# Refining a nanobody against a DUF2489 domain protein

The surface this nanobody covers is made of helices and a connecting loop, with charged side chains scattered among aromatic and aliphatic ones. It belongs to the target, a DUF2489 domain-containing protein from an Acidobacteriota bacterium.

Target sequence: MNEEKRNSYLRKLVANARAIISYQVGLPVGCVKMNRLLYWLENEGEKLDFPVFGEYLETVREIPTGSERLECSRAALRRYDERLVPINIEYRERIIDACFEMVERFAAGEPD

Starting nanobody: EVQLVESGGGLVQAGGSLRLSCVASGISIDGFSRAWYRQPPGNERDWVATIFNENPSYADSVKGRFTVSRDNAKNTLYLQMNSLEPEDTATYYCWDRLFEIWGQGTLVTVSS

All structures and outcomes here are computed, and none is measured in the laboratory. Each mutant is compared with the parent sequence, the best design so far. Numbering is sequential along each chain, not by an antibody scheme, and residues are the nanobody's unless marked as the target's.

## 1. T50D

The CDR2 replacement T50D is computed to be neutral. T50 rests against target R61 and hydrogen-bonds to its backbone. Aspartate trades that bond for a salt bridge, while F52 loses its packing on target L57 and R61. Gains and losses may cancel, and the parent sequence stays.

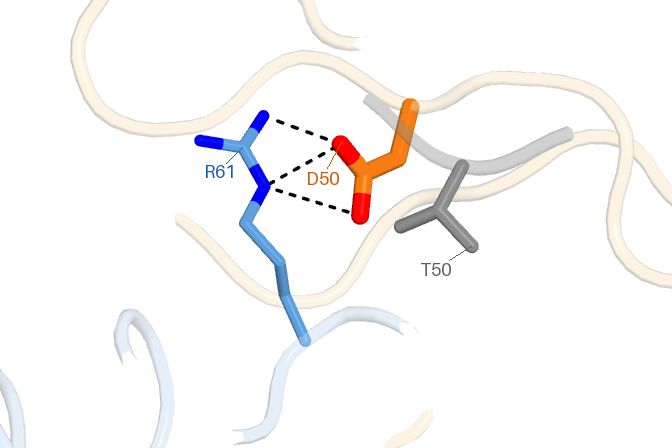
T50D beside target R61, with the old side chain gray, the new one orange and target residues blue. In every panel, a dashed line is a polar contact in that particular model; a bond that most other predictions lack is treated as absent in the text.

## 2. D30G, G31R, P56T and R97K

Together, D30G, G31R, P56T and R97K come out ahead in the prediction. In CDR3, R97 hydrogen-bonds to the backbone of target L57, V60 and I63. Lysine keeps the I63 bond, adds one to target T65 and forms a salt bridge with target E68.

In CDR1, R31 pairs with target E42 where glycine made no steady contact, though it also nears the like-charged target K47. Position 30 stays off the target, and T56 in CDR2 only grazes target R61. The new charge pairs plausibly help, but no single replacement can be credited. This mutant becomes the parent sequence.

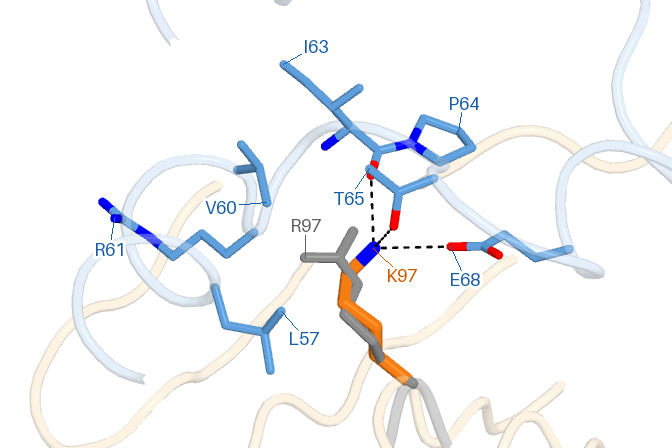
R97K among target L57, V60, I63, T65 and E68.

## 3. L98Y

L98Y, in CDR3, is computed to be strongly unfavorable. Leucine nestles against target N35, R36 and Y39, and its backbone hydrogen-bonds to that arginine. With tyrosine, the nanobody has no reliable placement. The larger, rigid ring probably fits this site poorly, and leucine remains.

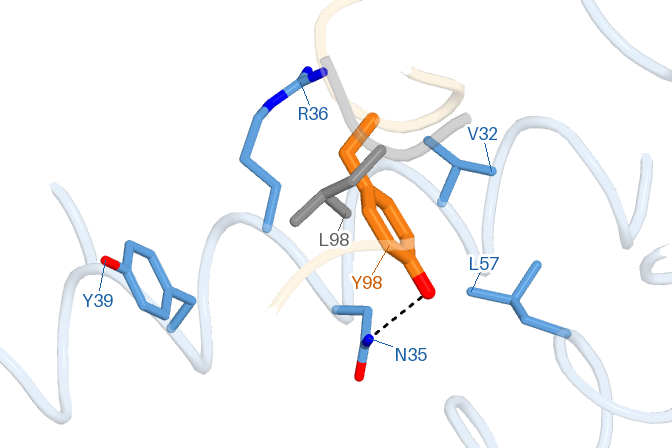
L98Y with target N35, R36 and Y39.

## 4. K97E

Reversing a CDR3 charge with K97E puts the mutant far behind in the prediction. Lysine's positive tip suits the backbone of target I63 and the side chains of target T65 and E68. Glutamate would likely be repelled there, and no convincing complex emerges. K97 is kept.

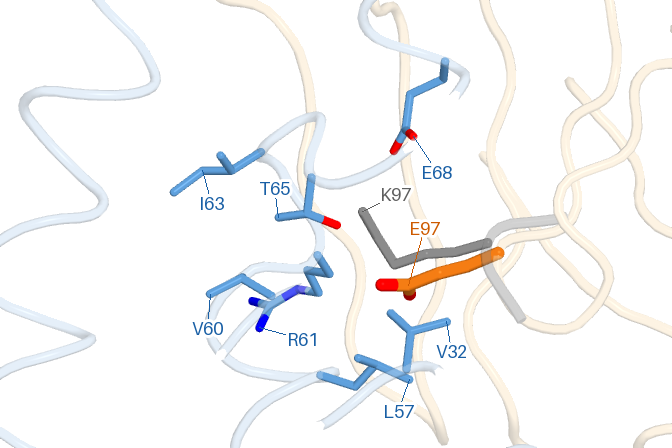
K97E laid onto the parent's pose, near target I63, T65 and E68.

## 5. S28T, R31N, S33K and F52L

The combination of S28T, R31N and S33K in CDR1 with F52L in CDR2 is computed to be highly unfavorable. In the parent sequence, S28 and S33 brush target Y39 and R61 respectively, R31 pairs with target E42, and F52 covers target L57, E58 and R61.

The mutant's binding mode is uncertain. Losing the salt bridge or placing lysine near target R61 could hurt, but the causes cannot be separated. None of these replacements is retained.

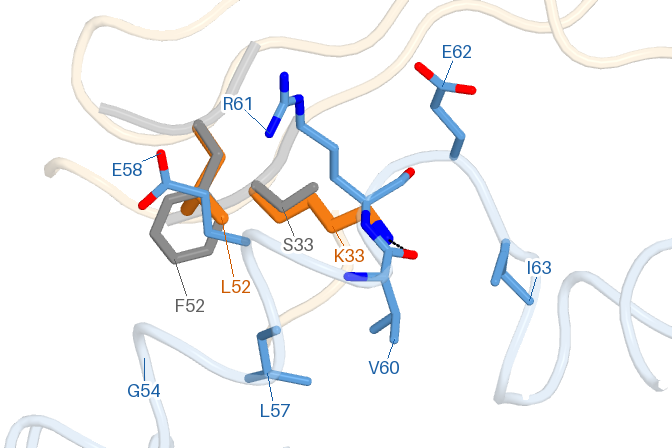
F52L and S33K near target L57, E58, R61 and E62.

## 6. R31V, S57G, L98V and E100R

A mutant carrying R31V, S57G, L98V and E100R falls far behind in the prediction. It gives up R31's charge and the CDR2 hydroxyl of S57, which hydrogen-bonds to target R61 and E62. It also shortens L98 and replaces E100, a CDR3 residue bonded to the backbone of target S67.

Arginine at 100 might relieve repulsion from target E68, but without a dependable pose that idea cannot be checked. The parent sequence stands.

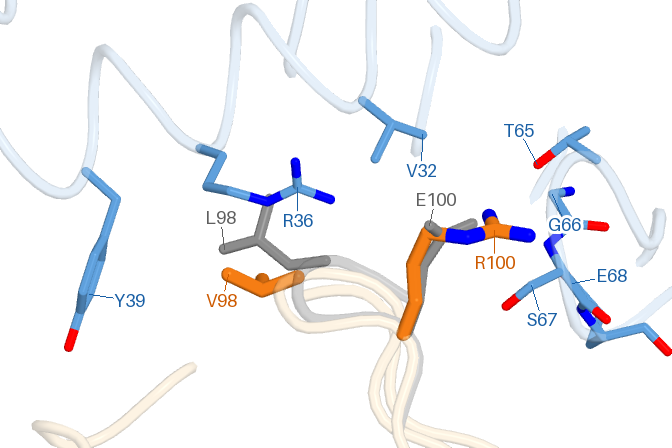
L98V and E100R laid onto the parent's pose, near target R36, Y39, S67 and E68.

## 7. S57Y, W95N, K97N and L98Q

S57Y, W95N, K97N and L98Q are jointly computed to be very unfavorable. A bulky ring replaces the serine beside target E62. In CDR3, neutral amides replace the tryptophan lying on target E68, the lysine paired with it, and the leucine against target R36. The nanobody finds no clear position, and no one change can be blamed. The mutant is dropped.

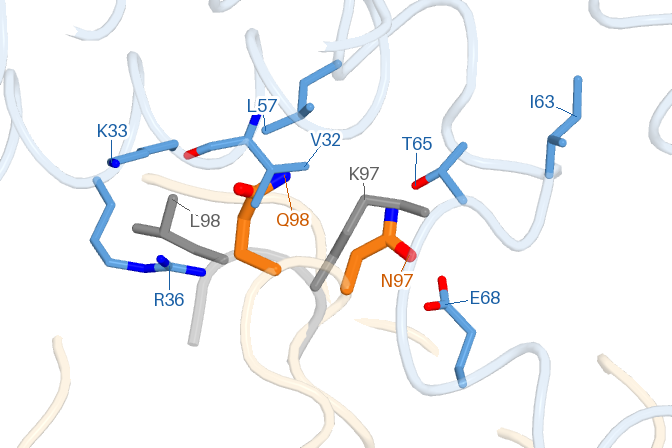
K97N and L98Q laid onto the parent's pose, near target R36, L57, I63, T65 and E68.

## 8. W95L

On its own, W95L comes out behind in the prediction. Leucine still touches target E68, but it offers less surface than tryptophan's flat ring. Despite new hydrogen bonds elsewhere, packing is lost between E44 and target C72, F52 and target R61, and K97 and target L57. The ring may help seat the whole interface, and it stays.

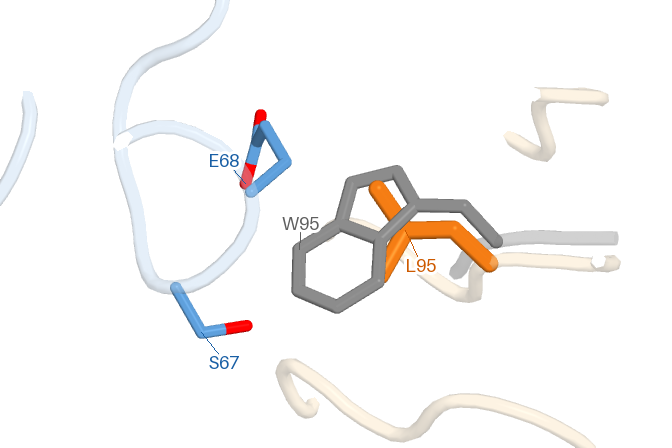
W95L beside target S67 and E68.

## 9. K97A

K97A is computed to be sharply unfavorable. Alanine cannot reach target I63, T65 or E68 as lysine does, and the complex is no longer modelled with confidence. Since both removing and reversing the charge are costly, this site appears to need a long, positive side chain. Lysine is retained.

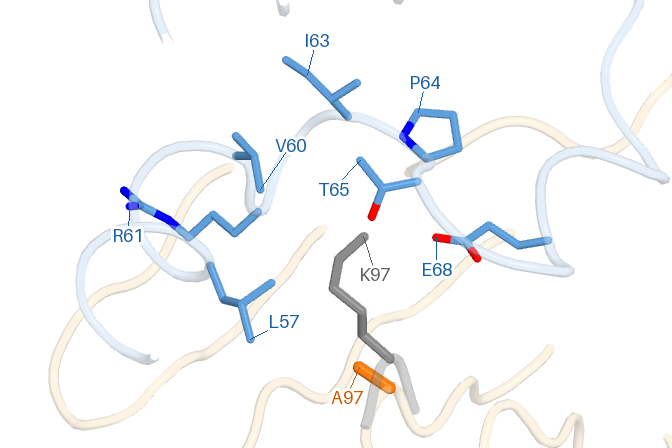
K97A with target L57, I63, T65 and E68.

## 10. T56W

With T56W, the mutant comes out level in the prediction. Threonine only skims target R61, and tryptophan makes no lasting contact. Added bulk seems to offer little where it does not meet the target, so the parent sequence is unchanged.

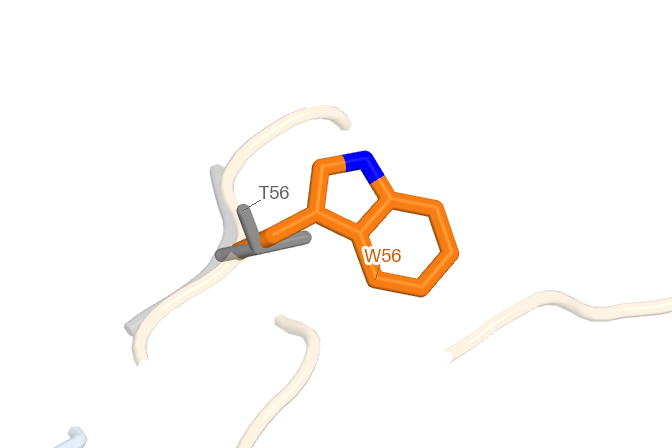
T56W, with no target residue close enough to be drawn.

## 11. N53R

The CDR2 replacement N53R is computed to be unfavorable. Asparagine lightly touches target E58, so arginine might be expected to form a salt bridge, yet it finds no steady partner. R31 gains packing on target Y39, while neighboring F52 slips off target R61. These shifts do not clearly explain the result. N53 stays.

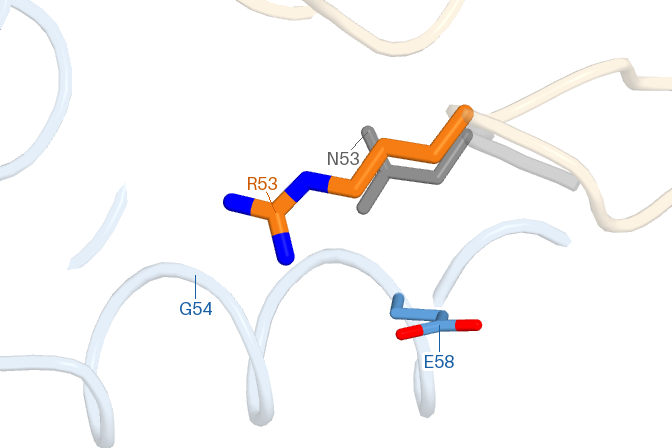
N53R near target G54 and E58.

## 12. L98I

L98I leaves the mutant behind in the prediction. Isoleucine keeps the contacts with target N35 and R36 but exchanges target Y39 for target L57, which K97 stops touching. A new salt bridge from E100 to target R36 and packing of V2 on target W40 do not compensate. With tyrosine also disfavored, the site seems to select for leucine's shape as well as its hydrophobicity. L98 is kept.

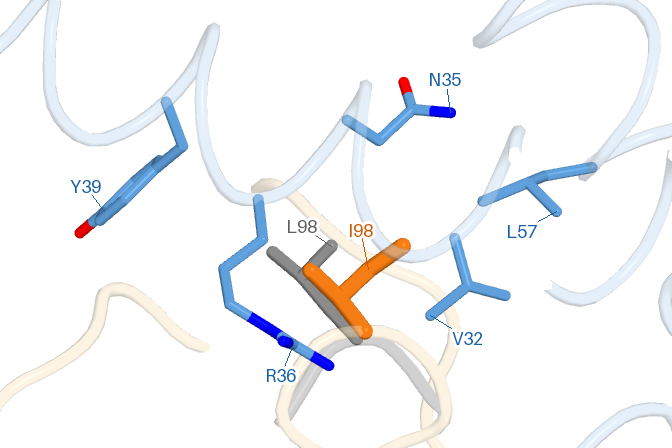
L98I among target N35, R36, Y39 and L57.

## 13. S57N

The prediction places S57N far behind. Serine sits close against target E62 and hydrogen-bonds to it and to target R61. Asparagine is also polar, yet it yields no trustworthy pose. Its larger amide may lack the room or geometry to make the same bonds, and serine remains.

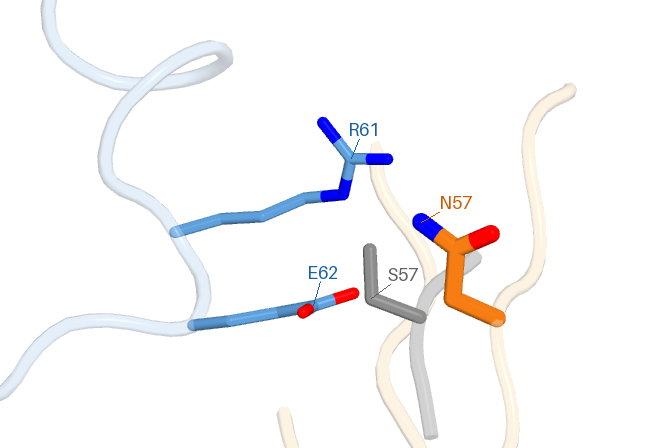
S57N beside target R61 and E62.

## 14. T50S

Removing a methyl group through T50S is computed to be favorable. Serine preserves the packing on target R61 and the hydrogen bond to its backbone, which aspartate gave up. Elsewhere, framework D46 gains a hydrogen bond to target Y80, K97 packs against target V60, and E100 switches from the backbone of target S67 to its side chain. The smaller residue may let the surfaces settle together. This mutant is the new parent sequence.

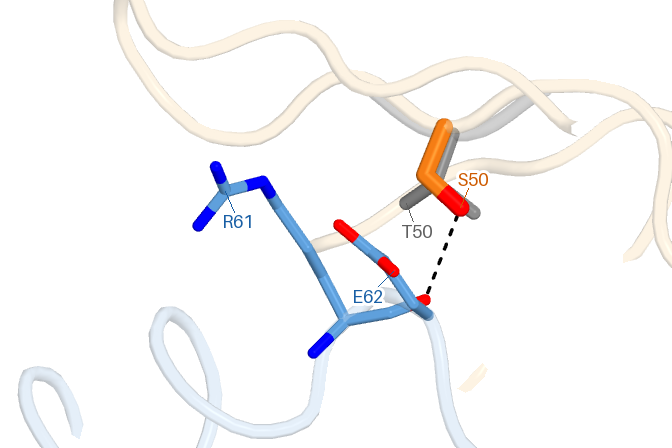
T50S next to target R61 and E62.

## 15. S28D

S28D comes out about even in the prediction. Serine and aspartate both make only glancing contact with target Y39, and the new charge finds no partner. E100 loses its hydrogen bond to target S67, at no evident overall cost. The replacement is not adopted.

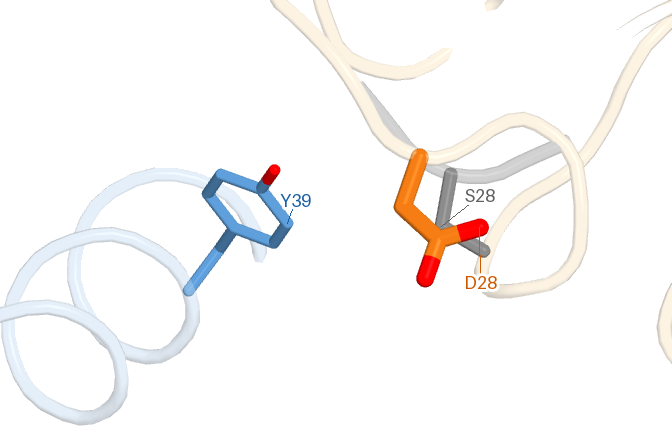
S28D near target Y39.

## 16. F52A

F52A comes out ahead in the prediction. Phenylalanine spreads over target G54, L57, E58 and R61, whereas alanine touches only the latter pair. Neighboring N53, however, now hydrogen-bonds to target E58. Removing the ring may let CDR2 approach this polar patch more comfortably, and it suggests that the ring's loss alone does not explain mutant 5. The replacement is carried forward.

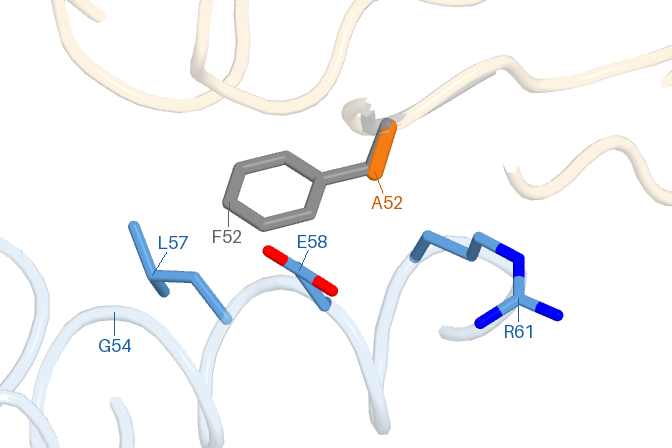
F52A with target G54, L57, E58 and R61.

## The resulting design

The best design carries D30G, G31R, T50S, F52A, P56T and R97K. It comes out far ahead of the starting nanobody in the prediction, with a confidently modelled interface.

Final nanobody: EVQLVESGGGLVQAGGSLRLSCVASGISIGRFSRAWYRQPPGNERDWVASIANENTSYADSVKGRFTVSRDNAKNTLYLQMNSLEPEDTATYYCWDKLFEIWGQGTLVTVSS

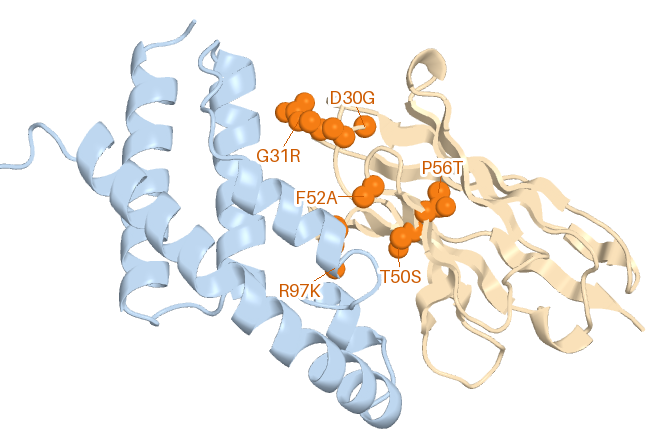
The final complex, with the target pale blue, the nanobody pale orange and side chains that differ from the start as orange spheres.

## What this target wants from a binder

In CDR3, the predictions favor a long, positive side chain at 97, with lysine reaching target I63, T65 and E68. They also favor tryptophan at 95 against target E68, and leucine at 98 against target N35, R36 and Y39.

In CDR2, they favor compact residues facing target E58, R61 and E62: serine at 50 and 57, alanine at 52 and asparagine at 53.

Other modelled contacts are never tested individually. R31 pairs with target E42, F99 lies on target R36, Y39 and W40, and framework R45 and W102 meet target E71.

The predictions argue against a negative or truncated side chain at 97, tyrosine or isoleucine at 98, leucine at 95, arginine at 53 and even modest enlargement to asparagine at 57. The single replacements tried at peripheral positions 28 and 56 make little computed difference.